The target is a bacterial D-alanyl-D-alanine carboxypeptidase: MRLIALFIVAGSLALQAQSVDKNYLLGKFDPATHPLFVKLADEHTRGSGRNAYLRKETYEAFVKMSEAALKDSVKLVIISATRNFDSQKRIWENKWNGKVRVEGKDLTTVADPKERARLILLYSSMPTTSRHHWGTDMDLNALENSYFDSGEGLRIYTWLKTHAAAYGFCQPYTAKDSGRTGYEEERWHWSYLPLSGEFLKQYKKEVSYKDISGFIGSEVAKPIAVIKNYVDGVACK

The starting design is a 68-residue minibinder: MLEFFKAKTPAGREALREAERIIEAHPGDPALMRAARHHMALLSDMLPDAPNYDLALEEMARQLREMT

Co-folded model of the target and the binder:
């Protein structure tokens, strides 16, 4: 009588929460229906932050940070969060086509496409290249650095610089006097590094300039080295 | 100043009118003008048909009102 005992080690390998496909990195999905995203509660948002979405992990970390900030009399308010490819494309193309002015200028009057793109990049990301695609990044309280120079704004920014790292948040766009390329300083922009750090690594490995497409003016992405200078031009590692 | 922003709701249109009145009444207030520029930049980076666009207009009016 032969008894063959086959031992199958049923190791449940948990899927890495930060392992995503290329279309995710390019923002080519709908955050309102994506199973990993959650809608932000009204108490954490104001105005432009209403009806916004983040990765569940990012939002849970924000809630903990927001509770700690309130104990120190600092109210953190999300005014921008996830923007997908379709939304970023419309914002980009409205500026490119002169429907929305940049610094008072109709960009259809700008003949050099690299200069037209440079002007848009002062305020808006190129579609497929924005960290706001990933559900890890949010804008807090204001979109103007000078707001954070004094009064309530300085208390908020000082609190964030001191405490945000304990909750996994990092400021990707610090002052450029240390040689950082890309966007100017953004004191309002905070990123959940446990996810966004991995997504940046995956982006640099898997995204090429052929993937930066599907919107007007995309051909300038390679000449301006948008991946090196903007996507990788961050202080958060 | 605000003529490039178009509200879709009565509350959004009222917010634009109120924001314009406040700006015009305080032409030399640098903090108020910084706040106005902040909201204009934010609105310029939004889609006008987004469900939160008019809520952003109302927030602009709210903040400017609180500063006066």
């Amino acid at each position: 009588m032969r008894l063959i005992a086959l031992f199958i080690v049923a190791g449940s390998l948990a899927l890495q929460a930060q392992s995503v496909d290329k279309n995710y990195l390019l923002g080519k999905f709908d955050p309102a229906t994506h199973p990993l995203f959650v809608k932000l509660a009204d108490e954490h948002t104001r105005g432009s932050g209403r009806n916004a979405y983040l990765r569940k992990e990012t939002y849970e970390a924000f809630v903990k940070m927001s509770e700690a900030a309130l104990k120190d009399s600092v109210k953190l308010v999300i005014i921008s969060a996830t923007r997908n490819f379709d939304s970023q494309k419309r914002i980009w193309e409205n500026k490119w086509n002169g429907k929305v002015r940049v610094e008072g200028k109709d960009l259809t009057t700008v003949a050099d496409p690299k200069e037209r793109a440079r002007l848009i990049l002062l305020y808006s990301s190129m579609p497929t290249t924005s960290r706001h695609h990933w559900g890890t990044d949010m804008d807090l309280n204001a979109l103007e650095n000078s707001y954070f120079d004094s009064g309530e704004g300085l208390r908020i920014y000082t609190w964030l610089k001191t405490h945000a790292a304990a909750y996994g948040f990092c400021q990707p766009y610090t002052a450029k006097d240390s040689g950082r390329t890309g966007y100017e300083e953004e004191r309002w922009h905070w990123s959940y590094l446990p996810l966004s750090g991995e997504f940046l690594k995956q982006y640099k490995k898997e995204v090429s300039y052929k993937d930066i497409s599907g919107f007007i003016g995309s051909e300038v992405a390679k000449p301006i080295a948008v991946i090196k200078n903007y996507v990788d031009g961050v202080a958060c590692k | 100043m605000l003529e490039f922003f178009k509200a879709k709701t009565p509350a959004g249109r009222e917010a634009l009118r109120e924001a314009e009145r406040i700006i015009e009444a305080h032409p030399g207030d640098p903090a108020l003008m910084r706040a106005a520029r902040h909201h204009m930049a934010l609105l310029s980076d939004m889609l006008p048909d987004a469900p939160n666009y008019d809520l952003a207009l109302e927030e602009m009016a709210r903040q400017l009102r609180e500063m006066t």

The site on the target is made largely of loops. One carries Arg46, Gly47, Ser48 and Arg50, offering positive charge and exposed backbone. Ile79 and Leu143 supply nonpolar surface, and a helix presents Ser87, Arg90, Ile91 and Lys95. The binder meets these mainly with its second and third helices and the loop between them. All structures and binding outcomes described here come from computation, and none has been measured. Each mutant is made from the best design so far, called the baseline, and compared with it.

L55A, in the third helix, lowers predicted affinity. The binder's Leu55 lies against target Arg50, and with alanine the complex cannot be modelled reliably. A methyl group is probably too short to preserve that contact.

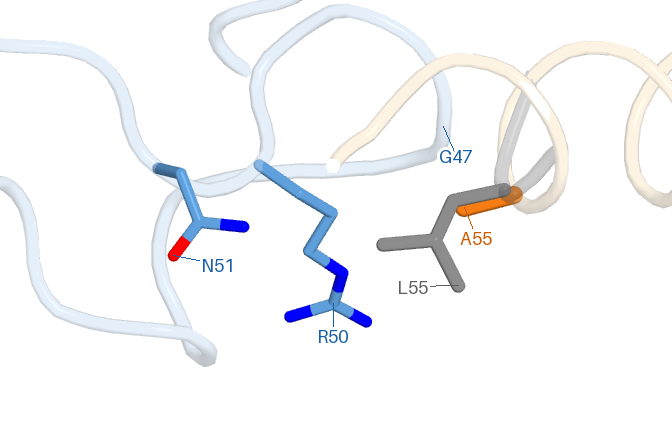
L55A beside target Gly47, Arg50 and Asn51, with the old side chain gray, the new one orange and target residues blue. Only one of the repeated predictions is pictured each time, with dashes for its possible hydrogen bonds; only those that persist from model to model count as bonds in the text.

H38D, in the second helix, is predicted to destabilize the complex. The histidine rests on target Ala142 and Leu143 and hydrogen-bonds to the Leu143 backbone. The mutant's placement is uncertain, but a small charged group seems a poor substitute for a ring on this nonpolar patch.

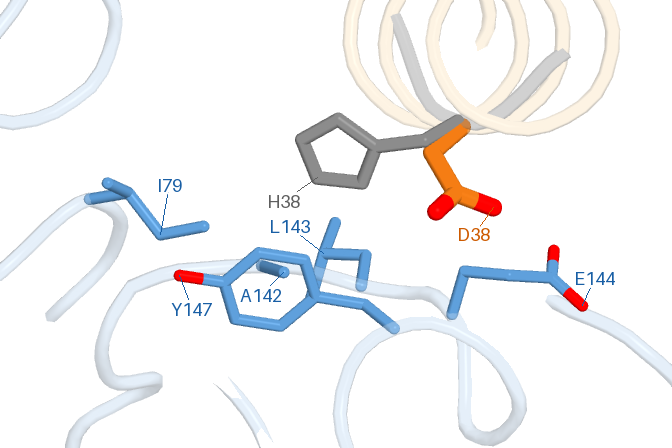
H38D laid onto the baseline pose, near target Ala142, Leu143 and Glu144.

With N52D, in the connecting loop, predicted affinity falls. Binder Asn52 hydrogen-bonds to the backbone of target Ser48 and Arg50, whereas the mutant has no well-defined binding mode. Aspartate has nearly the same shape but lacks the amide's hydrogen-bond donor, which may be what this backbone needs.

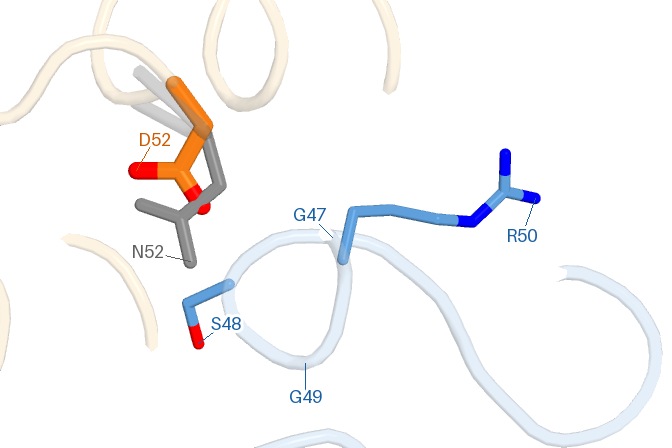
N52D beside the target loop from Gly47 to Arg50.

F4L+D45A raises predicted affinity greatly and becomes the baseline. In the second helix, Asp45 gives up a salt bridge to target Lys95 and a hydrogen bond to Ser124. The binder shifts, and Ala45 settles against target Ser87 and Ile91, its backbone hydrogen-bonding to Arg90. Binder loop residue 4 moves from target Arg101 to Lys99. Some packing on target Ser48, Ile79 and Ala142 is lost, while binder Ala31 and Arg34 reach target Glu144, the arginine through a salt bridge. Alanine may let the helix seat better, although this pair alone cannot divide the credit.

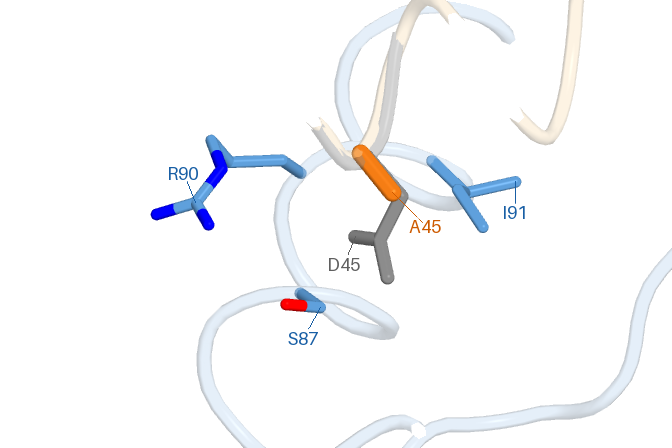
D45A near target Ser87, Arg90 and Ile91, with the old binder laid onto the new pose.

A35H+A45L is predicted to destabilize the complex severely. In the baseline's second helix, Ala35 only grazes target Leu143 and Glu144, and Ala45 fits against the target helix. No dependable structure emerges with both enlarged. Crowding is plausible, and either replacement could cause it.

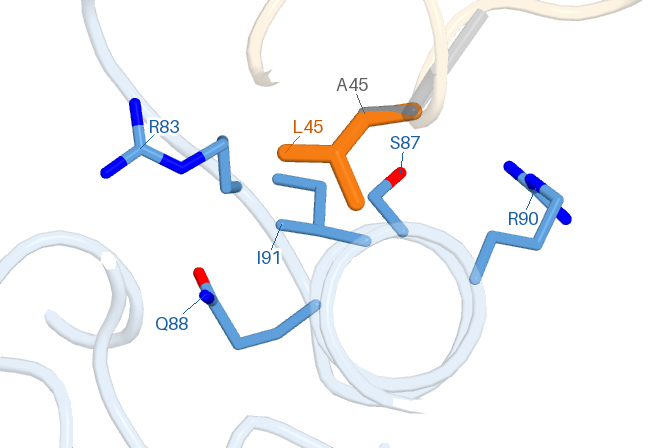
A45L superimposed on the baseline pose, with target Ser87, Arg90 and Ile91.

For H39I+R62W, predicted affinity falls steeply. His39, in the binder's second helix, touches target Leu143, and Arg62, in the third, sits near the like charge of target Arg46. Removing that repulsion looks attractive, yet the double mutant cannot be placed with confidence, and the two effects remain unseparated.

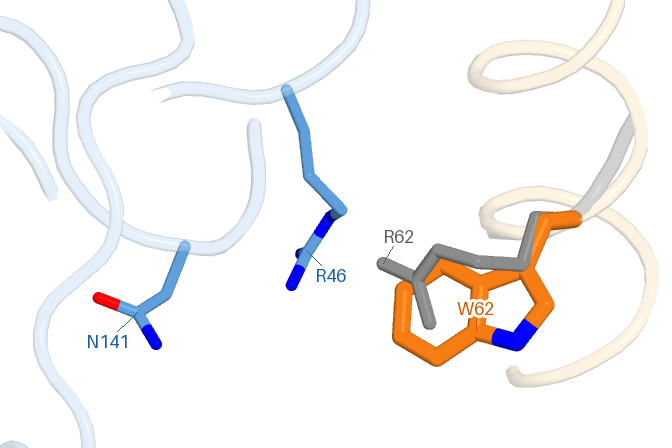
R62W overlaid on the baseline pose, near target Arg46 and Asn141.

L55D is predicted to stabilize the complex and is carried forward. Aspartate keeps the leucine's contacts with target Gly47 and Arg50. Elsewhere, binder Pro51 gains contact with target Asn51 and binder Glu59 with target Ile79, while binder Arg37 loses target Tyr123. No salt bridge appears at position 55, but a carboxylate probably suits this positively charged loop, offering an attraction that neither leucine nor alanine can.

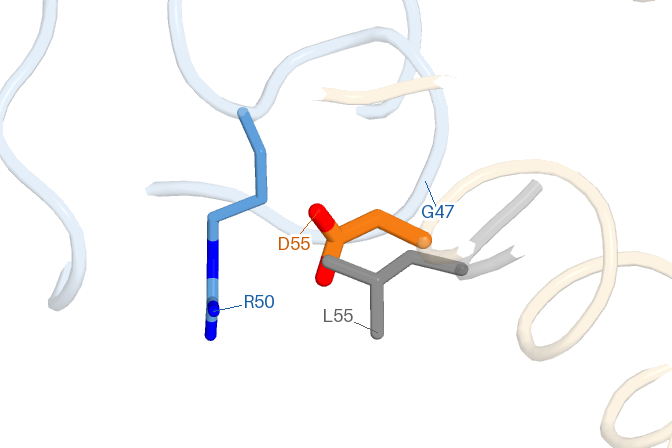
L55D against target Gly47 and Arg50.

A45Y+E59D brings a large fall in predicted affinity. Tyrosine keeps target Ile91 and reaches Arg83, Leu143 and the Tyr123 backbone, but the Ser87 contact and the hydrogen bond to Arg90 disappear. In the binder's third helix, the shorter Asp59 retains the salt bridge to target Arg46 without reaching Ile79. Either loss may matter, and new contacts evidently do not guarantee a better design.

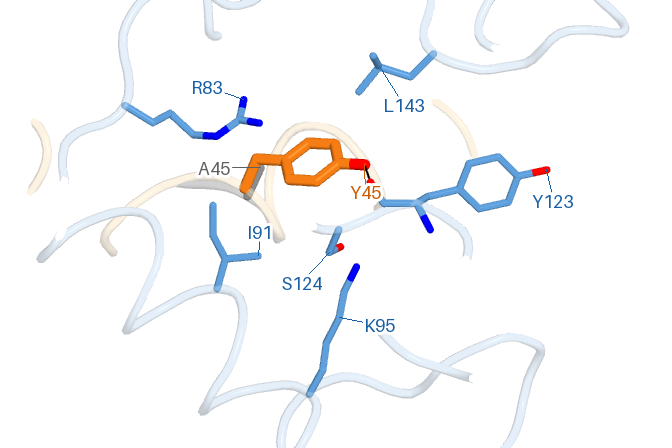
A45Y among target Arg83, Ile91, Tyr123 and Leu143, with the old binder laid onto the new pose.

Predicted affinity also falls sharply with A45L+E59N, for which no trustworthy arrangement is found. Leucine again adds bulk against the target helix, while asparagine removes the charge that pairs binder Glu59 with target Arg46. Both are plausible liabilities.

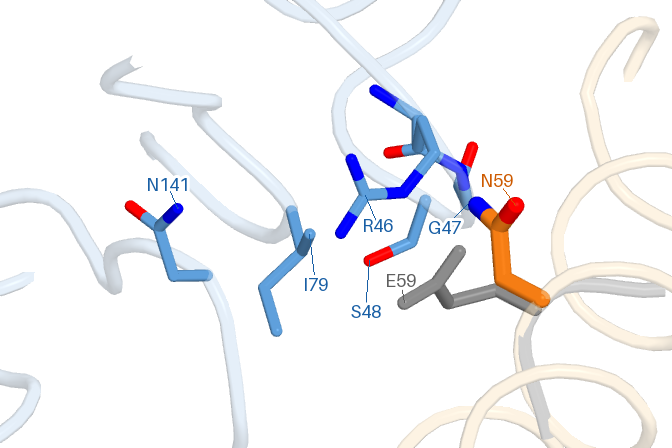
E59N laid onto the baseline pose, near target Arg46, Gly47 and Ile79.

D55K is predicted to destabilize the complex strongly. It puts a positive charge where aspartate meets target Gly47 and Arg50, and the binder's position becomes uncertain. Repulsion is the likely reason. Taken together, the variants at position 55 suggest a need for enough side chain to reach the loop, preferably with negative charge.

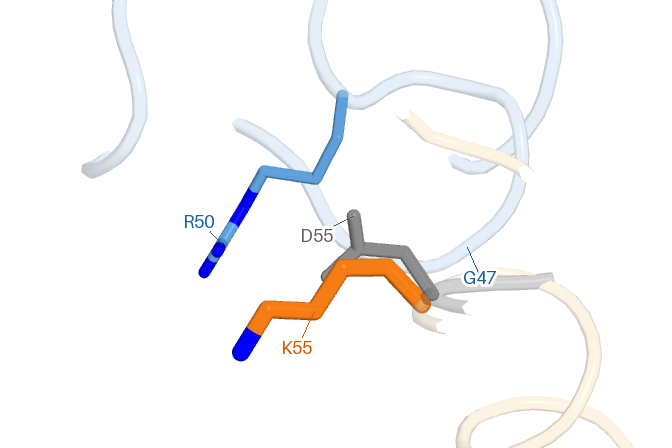
D55K superimposed on the baseline pose, beside target Gly47 and Arg50.

With N52Y, predicted affinity drops far below the baseline. The asparagine bonds to the backbone of target Ser48 and Arg50 and also touches Asn51. The mutant yields no reliable complex, presumably because a bulky ring cannot reproduce those short-range hydrogen bonds.

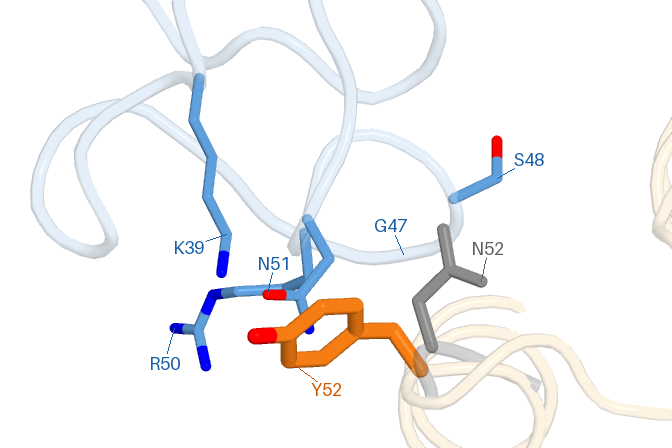
N52Y overlaid on the baseline pose, with target Ser48, Arg50 and Asn51.

A45D, which restores the starting residue, lowers predicted affinity greatly. Aspartate keeps the alanine's contacts and even adds a hydrogen bond to target Ser87 and a salt bridge to Arg90. Binder Arg37 regains target Tyr123, but binder His38 loses its bond to the target Leu143 backbone. The cost of stripping water from a carboxylate may outweigh the gains. This single replacement shows that Ala45 matters in its own right.

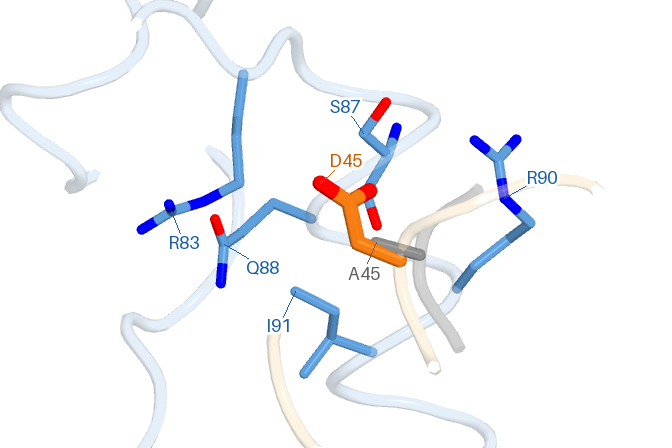
A45D against target Ser87, Arg90 and Ile91.

With R37Y, in the second helix, predicted affinity rises, and the mutant becomes the baseline. Arginine lies against target Arg101, another positive side chain. Tyrosine instead contacts target Val102, Glu103 and Tyr123 and hydrogen-bonds to the backbone of Glu103 and Gly104. The benefit probably comes from combining a broad, neutral ring with a hydroxyl that can anchor to the loop.

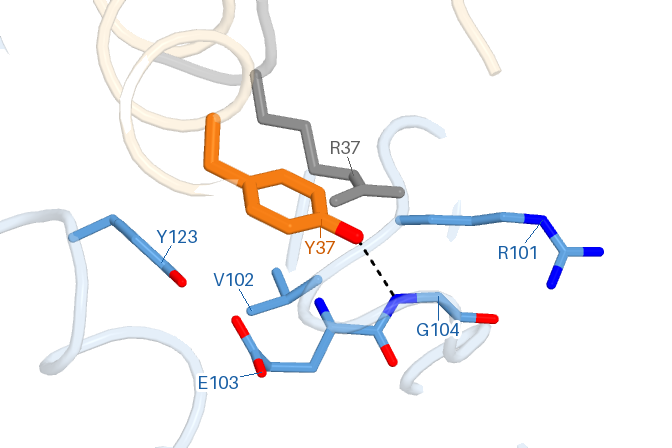
R37Y beside target Arg101 to Gly104 and Tyr123.

A35Q is predicted to destabilize the complex markedly. Glutamine makes fuller contact with target Glu144 than alanine does, but binder Met46, Leu47 and Arg62 lose their packing against target Ser48, Arg90 and Arg46, respectively. Extra bulk here may disturb distant parts of the interface, which would also fit the earlier mutant containing His35.

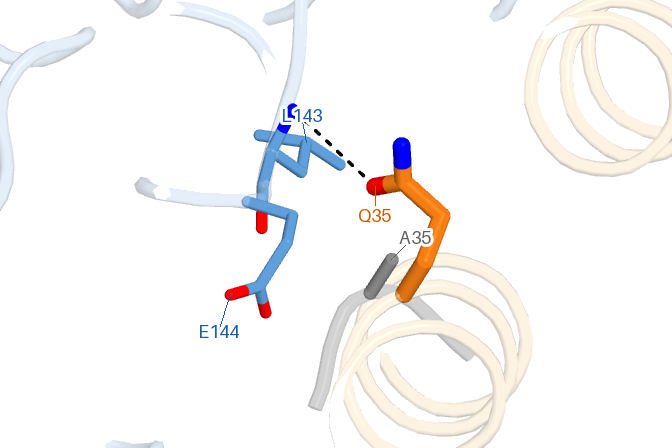
A35Q next to target Leu143 and Glu144.

L57I, in the third helix, leaves predicted affinity essentially unchanged and is not kept. Neither side chain touches the target consistently. Binder Gln63 gains a hydrogen bond to the backbone of target Asn141, with no evident benefit.

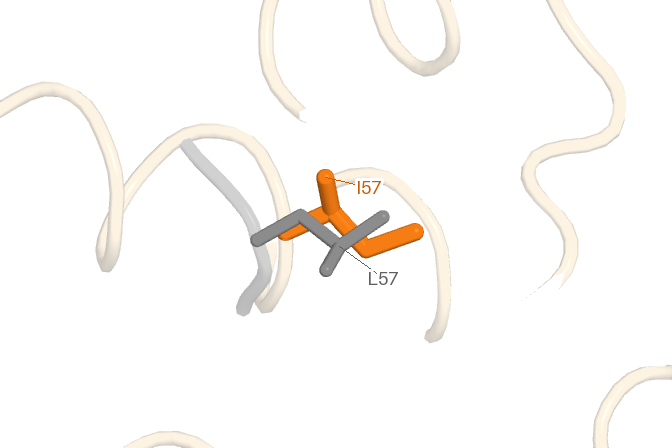
L57I, with no target residue near enough to be drawn.

M46K+N52H causes a steep fall in predicted affinity. Both replacements alter the binder loop where it grips target Ser48, through packing by Met46 and hydrogen bonding by Asn52, and the mutant's binding mode is unresolved. The earlier results at position 52 make histidine a suspect, though lysine may contribute.

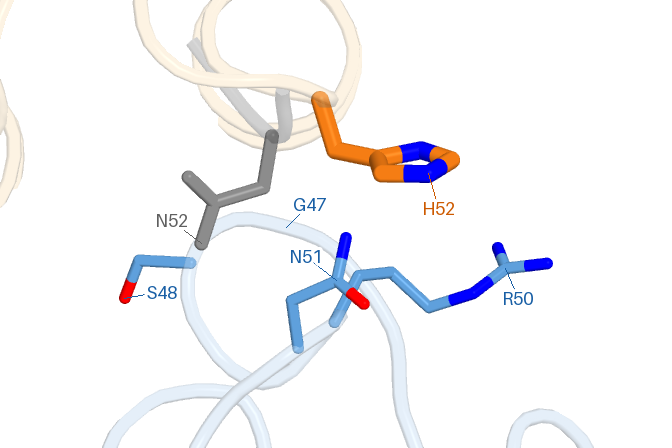
N52H laid onto the baseline pose, near target Ser48, Arg50 and Asn51.

P51Y is predicted to destabilize the complex greatly. The proline touches target Asn51, whereas tyrosine finds no lasting partner. The binder shifts, its Met46 leaves target Ser48, and its Asn52 loses the bonds to the target backbone. Proline's rigidity probably holds the loop in the shape these contacts require.

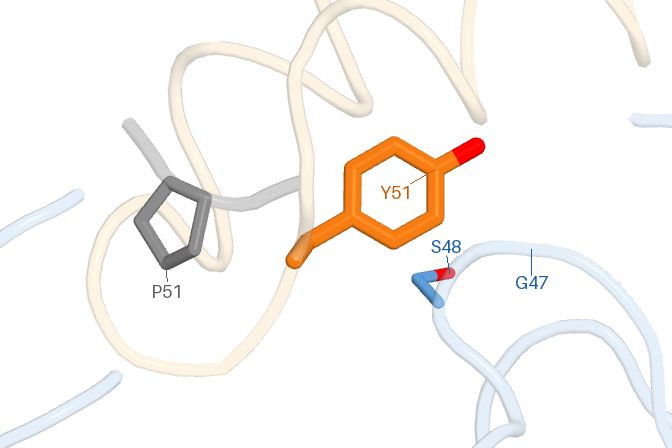
P51Y with target Gly47 and Ser48, the old binder laid onto the new pose.

The best design of the series, F4L+R37Y+D45A+L55D, has a confidently modelled interface and far higher predicted affinity than the start: MLELFKAKTPAGREALREAERIIEAHPGDPALMRAAYHHMALLSAMLPDAPNYDDALEEMARQLREMT

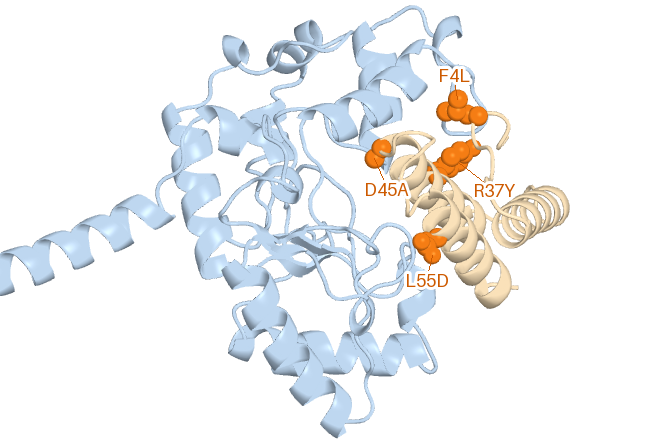
The whole final complex, with the target pale blue, the binder pale orange and the side chains that differ from the start as orange spheres.

For this target, the predictions favor a second helix with tyrosine at 37 against the target's Val102 to Gly104 loop, His38, His39 and Leu42 around target Leu143, and Arg34 paired with target Glu144. Binder positions 35 and 45 do best as alanine. The connecting loop favors Pro51, apparently for shape, and Asn52 for hydrogen bonds to the target backbone. In the third helix, acidic Asp55 and Glu59 face target Arg50 and Arg46. Binder Leu4 touches target Val100, but its separate value is untested. The predictions disfavor aspartate at binder positions 38, 45 and 52, lysine or alanine at 55, and added bulk at 35, 51, 52 and probably 45, even when the new side chain makes contacts of its own.